# Nanobody mutations against an Escherichia tetratricopeptide repeat protein

Target, a tetratricopeptide repeat protein from Escherichia (possibly one domain of it): FMECMKKLILFTLLILHFPLTGYCAKEPSLDDLIQAEQRYSKNKQENLKNIIARAQGGDKSAQKGLGIVYQEGVTGVKNRDKAFYWFNLAASQGDDIAQFYVGLLYHQGDEDTPPDYQNAIHWYEKSARQGNLQAQINCANIYQFGPEKFHDIDKANPGSLKRRKRETPLHMLI

Starting nanobody, numbered sequentially along the chain: DVQLQASGGGSVQAGGSLRLSCVASQNISGEYLLGWYRQVPGSQRERVALIVMGNANYAGSVEGRFTISRDNAKNSIYLQMNNLKPEDSAVYYCRAAFDKKYWGQGTQVTVSS

Every structure and outcome here is a computed prediction, and none rests on a binding measurement.

## Mutant 1: E31R, K101N

With E31R and K101N, the modelled interface deteriorates sharply from the starting design, which remains the incumbent. In that design, CDR1 residue E31 hydrogen-bonds to target Q56 and lies against Y85 and W86, while K101 in CDR3 forms salt bridges with target E111 and D112. The mutant cannot be placed reliably, so its contacts are unknown. Removing a positive charge beside those acids is a plausible cost, though the charge reversal at 31 may also matter.

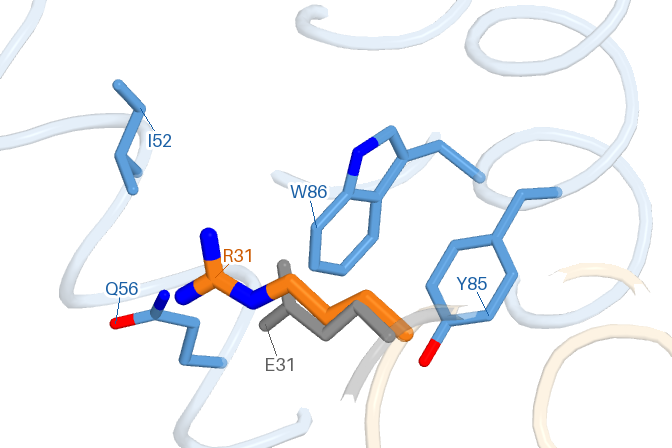
E31R overlaid on the earlier pose, with the old side chain gray, the new one orange and target I52, Q56, Y85 and W86 blue. Each close-up shows one of several predicted models, with close polar atoms joined by dashes; the text goes by what most predictions agree on, which may be fewer bonds.

## Mutant 2: L33K, Y58H

The L33K, Y58H mutant underperforms in silico and is dropped. L33 in CDR1 rests against target D81 and F84, and Y58 in CDR2 makes a backbone hydrogen bond with target N119. Again no trustworthy pose emerges. Lysine might pair with D81, but it would also put a charge against the F84 ring, a possible penalty that cannot be separated from the effect of Y58H.

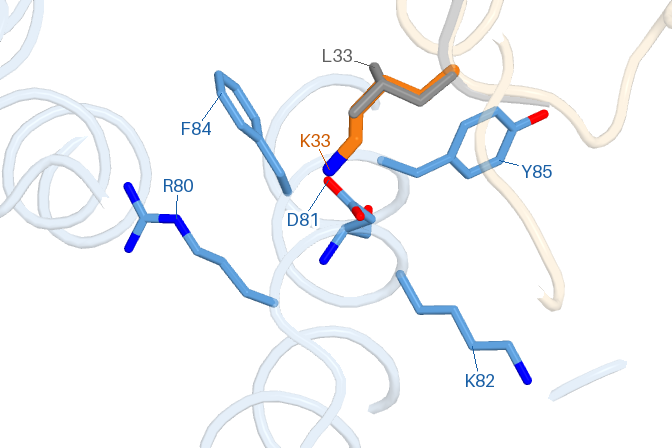
L33K overlaid on the earlier pose, near target R80, D81, K82, F84 and Y85.

## Mutant 3: G54D, D99E

G54D and D99E make the nanobody much more likely to bind, by the model, and this mutant becomes the incumbent. Position 54 in CDR2 has no consistent target contact before or after. In CDR3, the longer E99 keeps the salt bridge that D99 made with target K82, while framework R47 loses a hydrogen bond to target T113. These contacts do not explain the gain.

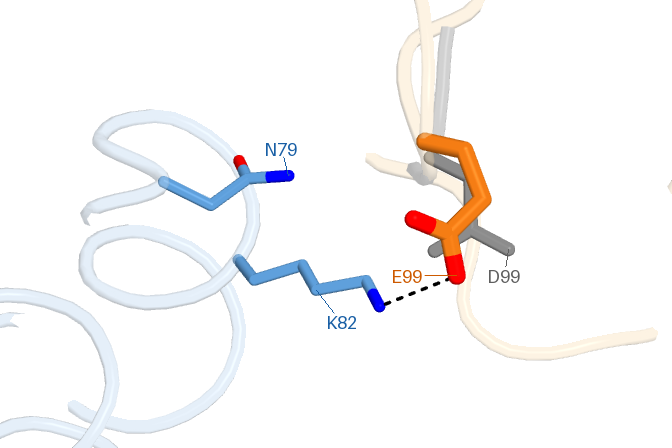
D99E with target N79 and K82.

## Mutant 4: L50M, F98P

Combining L50M with F98P greatly worsens the modelled interface, so the incumbent stays. M50 in CDR2 touches target F84 as leucine did. P98 in CDR3 still meets target K82 but loses the backbone hydrogen bond with N79. Elsewhere, L33 leaves target D81, and the salt bridges from R95 to target D112 and from E99 to K82 disappear. Proline lacks an amide hydrogen and constrains the backbone, so it may distort CDR3, although L50M is not cleared.

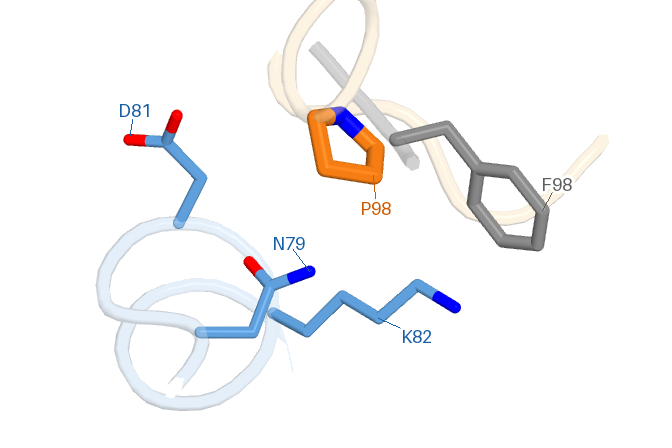
F98P with target N79, D81 and K82.

## Mutant 5: M53R

M53R alone outperforms the incumbent in silico by a wide margin and takes its place. Methionine at this CDR2 position contacted only target L89. Arginine keeps that contact, lies along target Q56, and hydrogen-bonds to the Q56 backbone and to Y85. The binder's E31 also settles against Q56. Arginine probably suits the site because its aliphatic stem covers the leucine while its guanidinium reaches polar partners.

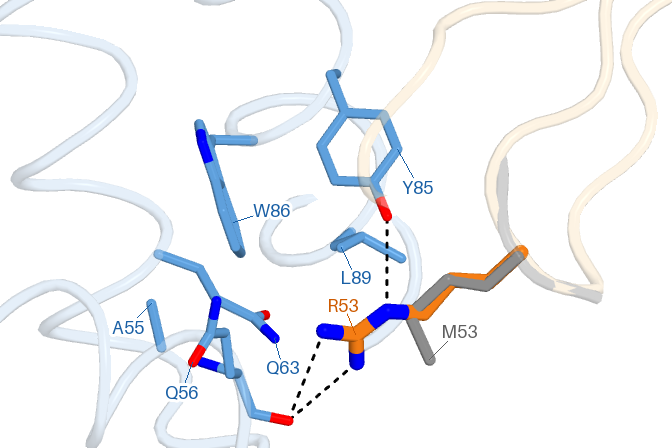
M53R with target A55, Q56, Q63, Y85, W86 and L89.

## Mutant 6: N55L, F98I

The model rates the N55L, F98I mutant far less likely to bind, and it is discarded. In CDR2, L55 exchanges a hydrogen bond to target S92 for packing against L89 and S92. I98 loses the backbone bond with target N79 and only grazes K82. A nonpolar group beside the serine could be responsible, as could a β-branched residue shifting the CDR3 backbone.

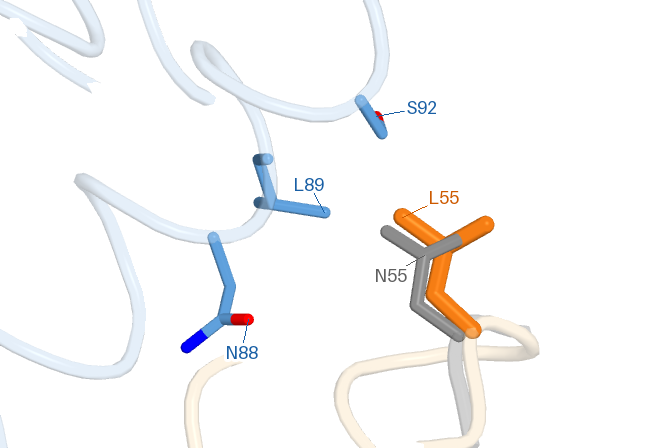
N55L with target N88, L89 and S92.

## Mutant 7: L33E, A59S

L33E with A59S brings a steep deterioration in the modelled interface, and neither is kept. E33 still touches target F84, but its carboxylate now sits near that of target D81. Position 59 in CDR2 merely brushes target N119 as either residue, and the binder's E31 loses its packing against Q56. Repulsion from D81 is the likeliest explanation, though both charged replacements for L33 have come with a second mutation.

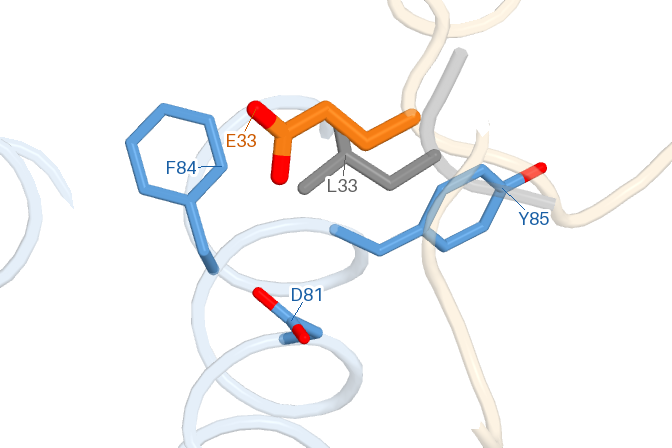
L33E with target D81, F84 and Y85.

## Mutant 8: V52Y

On its own, V52Y underperforms badly in silico, leaving the incumbent in place. V52 in CDR2 nestles against Y85, N88 and L89 on a target helix. The mutant yields no dependable pose, but the valine's close surroundings suggest too little room for a tyrosine ring.

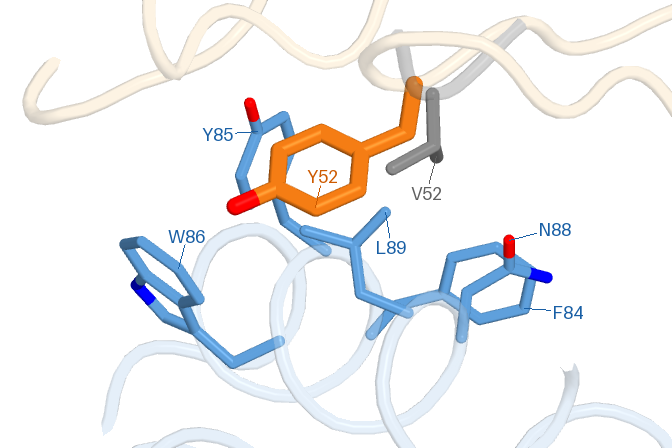
V52Y overlaid on the earlier pose, near target F84, Y85, W86, N88 and L89.

## Mutant 9: E31Y, F98D

E31Y and F98D leave the modelled interface about level with the incumbent, which is retained. Y31 reproduces the hydrogen bond to target Q56 and the packing against Q56, Y85 and W86. D98 preserves the backbone bond with target N79. Unless the effects cancel, 31 needs no negative charge and 98 needs no ring. The N79 bond, absent with proline and isoleucine, may be what counts at 98.

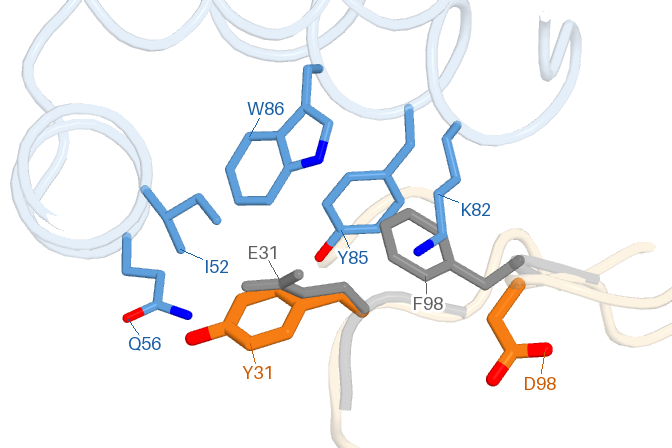
E31Y and F98D with target I52, Q56, K82, Y85 and W86.

## Mutant 10: N55D, N57L

Introducing N55D and N57L into CDR2 makes binding much less likely by the model, so the pair is dropped. D55 still hydrogen-bonds to target S92, whereas L57 trades a hydrogen bond to target N88 for packing against F84 and N88. The binder's R53 loses its bond to the Q56 backbone, and R47 leaves target Y106 and approaches the similarly charged R80. The disturbance seems to spread across the interface, and either mutation could start it.

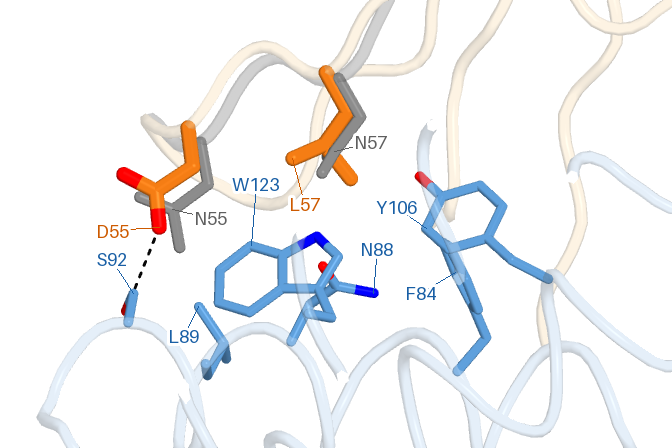
N57L and N55D with target F84, N88, L89, S92, Y106 and W123.

## Mutant 11: E31D

E31D performs on a par with the incumbent in silico and is not adopted. The shorter acid gives up packing against target Q56 but hydrogen-bonds to both Q56 and Y85, and stays against Y85 and W86. Framework R47 swaps its contact with target Y106 for a salt bridge with D110. Position 31 appears to accept different shapes that can hydrogen-bond to Q56.

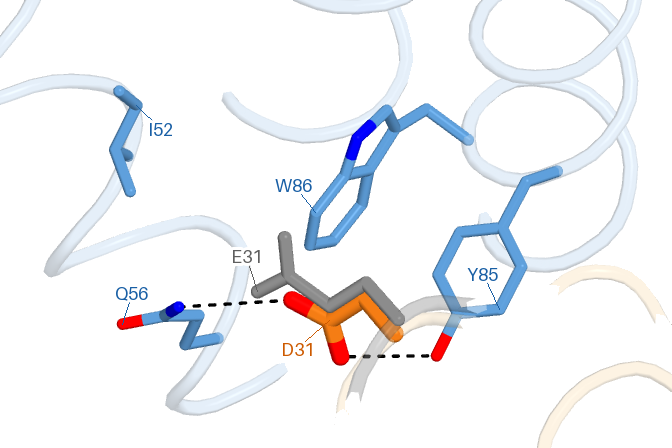
E31D with target I52, Q56, Y85 and W86.

## Mutant 12: G30I, V52A

With G30I and V52A, the modelled interface improves, and the mutant becomes the incumbent. G30 in CDR1 only skimmed target Y85, whereas I30 makes a backbone hydrogen bond with it. A52 stays against target Y85 and N88 but no longer reaches L89. The binder's N57 gains a hydrogen bond to target W123, and R47 leaves Y106 to pair with D110. A smaller residue at 52 may let CDR2 settle closer, consistent with the tyrosine result, but neither mutation can be credited alone.

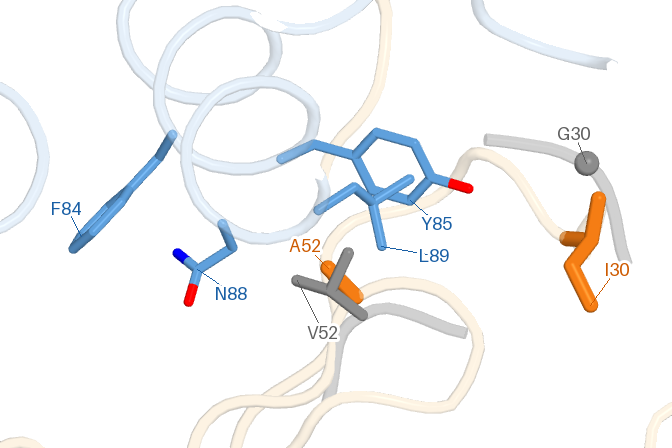
V52A and G30I with target F84, Y85, N88 and L89.

## Mutant 13: N55W, A59Q

N55W plus A59Q falls far short of the incumbent in silico and is set aside. W55 loses the bond to target S92, instead spreading over Y85, N88 and L89 and hydrogen-bonding to the Y85 backbone. Q59 remains peripheral, near target N119. Although D54 and N57 pick up contacts, the binder's E31 loses its packing on target Y85 and W86, and R53 leaves L89. The bulky indole may be displacing more useful interactions.

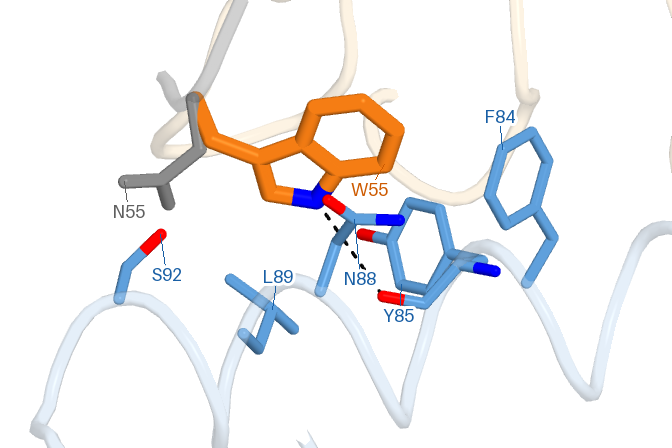
N55W with target F84, Y85, N88, L89 and S92.

## Mutant 14: I30E, N55T

By the model, the I30E, N55T mutant is about as likely to bind as the incumbent, which stands. E30 keeps the backbone bond with target Y85, suggesting that this bond does not depend on isoleucine. T55 only lightly contacts target N88, L89 and S92, and the binder's N57 loses its bond to W123. The S92 hydrogen bond therefore looks dispensable, and a small, neutral side chain may matter more at 55.

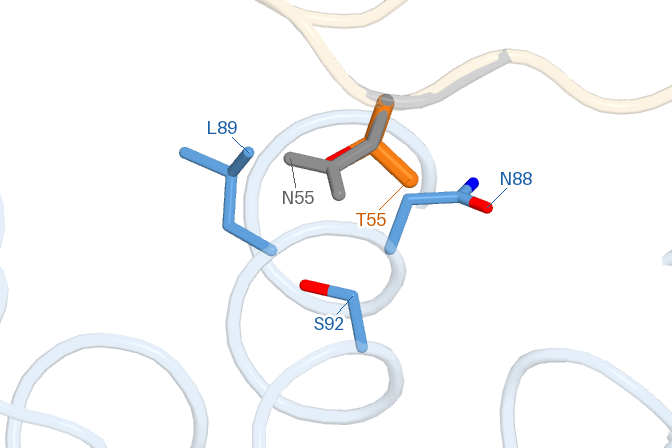
N55T with target N88, L89 and S92.

## Mutant 15: R53T

The single mutation R53T severely degrades the modelled interface and is rejected. In the incumbent, R53 hydrogen-bonds to the backbone of target Q56 and lies against L89. The threonine mutant has no reliable placement on the target. Threonine is probably too short to span these partners, reinforcing the case for a long side chain with a hydrogen-bonding tip.

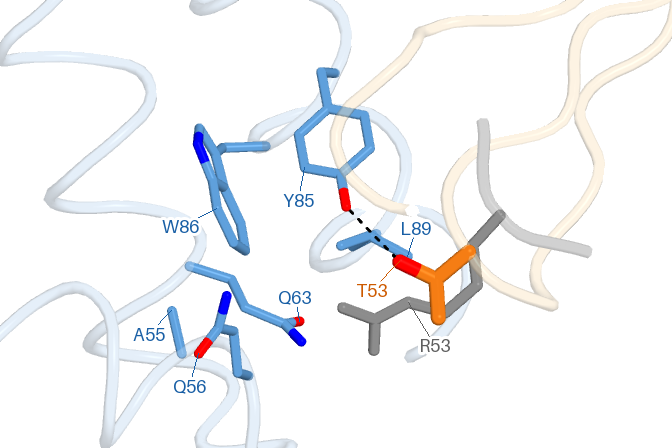
R53T with target A55, Q56, Q63, Y85, W86 and L89.

## Mutant 16: E99D

Reverting with E99D makes no appreciable difference in silico, so E99 stays. Either acid forms the salt bridge with target K82, and chain length seems unimportant. This hints that G54D drove the gain in mutant 3, perhaps through loop conformation, although the design has changed since then.

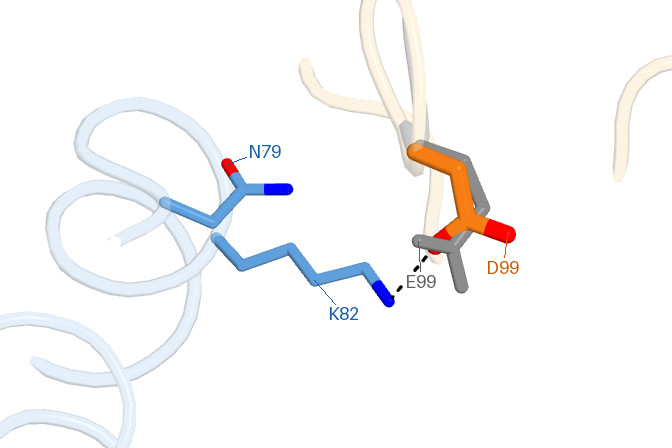
E99D with target N79 and K82.

## Mutant 17: N57H, E99D

N57H together with E99D leaves the predicted likelihood of binding essentially unchanged, and the incumbent holds. H57 replaces the hydrogen bond to target W123 with bonds to N88 and Y106, and fits against N88, Y106 and W123. D99 still pairs with target K82, while R47 loses its bond to T113. Since E99D alone is neutral, histidine appears to be tolerated, its extra contacts bringing no net benefit.

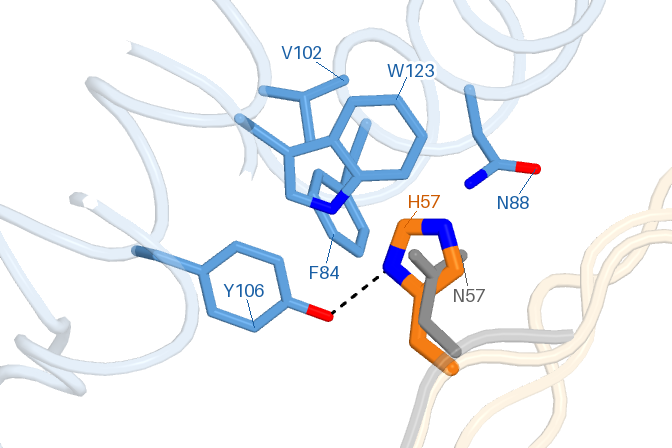
N57H with target F84, N88, V102, Y106 and W123.

## What the predictions favor

The best design is mutant 12, carrying G30I, V52A, M53R, G54D and D99E. It far outperforms the start in silico, and its interface is modelled with confidence.

Final sequence: DVQLQASGGGSVQAGGSLRLSCVASQNISIEYLLGWYRQVPGSQRERVALIARDNANYAGSVEGRFTISRDNAKNSIYLQMNNLKPEDSAVYYCRAAFEKKYWGQGTQVTVSS

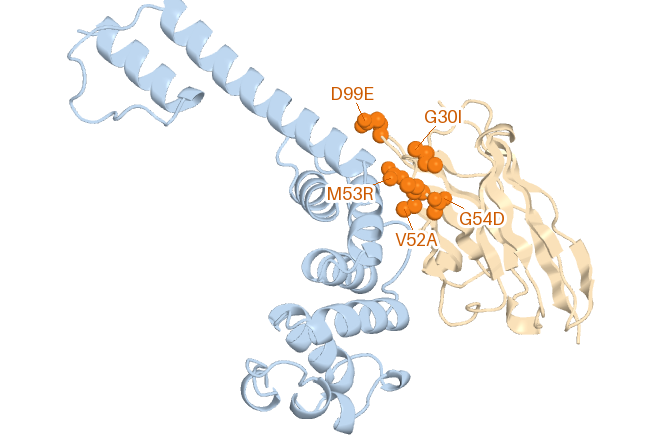
The final complex, with the target pale blue, the binder pale orange and side chains that differ from the start as orange spheres.

The predictions favor a binder that covers the helical surface around target F84, Y85, N88 and L89. The clearest evidence is in CDR2: arginine at 53, spanning L89 and the Q56 backbone, and a small residue at 52. Binder L33 and L50 supply nonpolar cover for F84. Small, neutral, polar residues suit 55, asparagine or histidine suits 57, and D54 is worth keeping despite its unexplained role. In CDR1, position 31 accepts glutamate, aspartate or tyrosine bonded to target Q56.

The rest of the modelled interface relies on complementary charge. Binder R47, R95 and K101 meet the target's acidic D110–D112 loop, R95 also pairs with D81, and either acid at 99 meets K82. Framework Y37, Q44 and W103 rest against target D112–P114, though they are untested, as are R47 and R95. Backbone hydrogen bonds from binder positions 30, 58 and 98 to target Y85, N119 and N79, respectively, appear worth preserving.

The predictions most clearly disfavor a bulky ring at 52 and a short side chain such as threonine at 53. On the weaker evidence of paired mutations, they also argue against charge at 33, leucine at 57, large hydrophobic residues or aspartate at 55, proline or isoleucine at 98, and giving up the lysine at 101.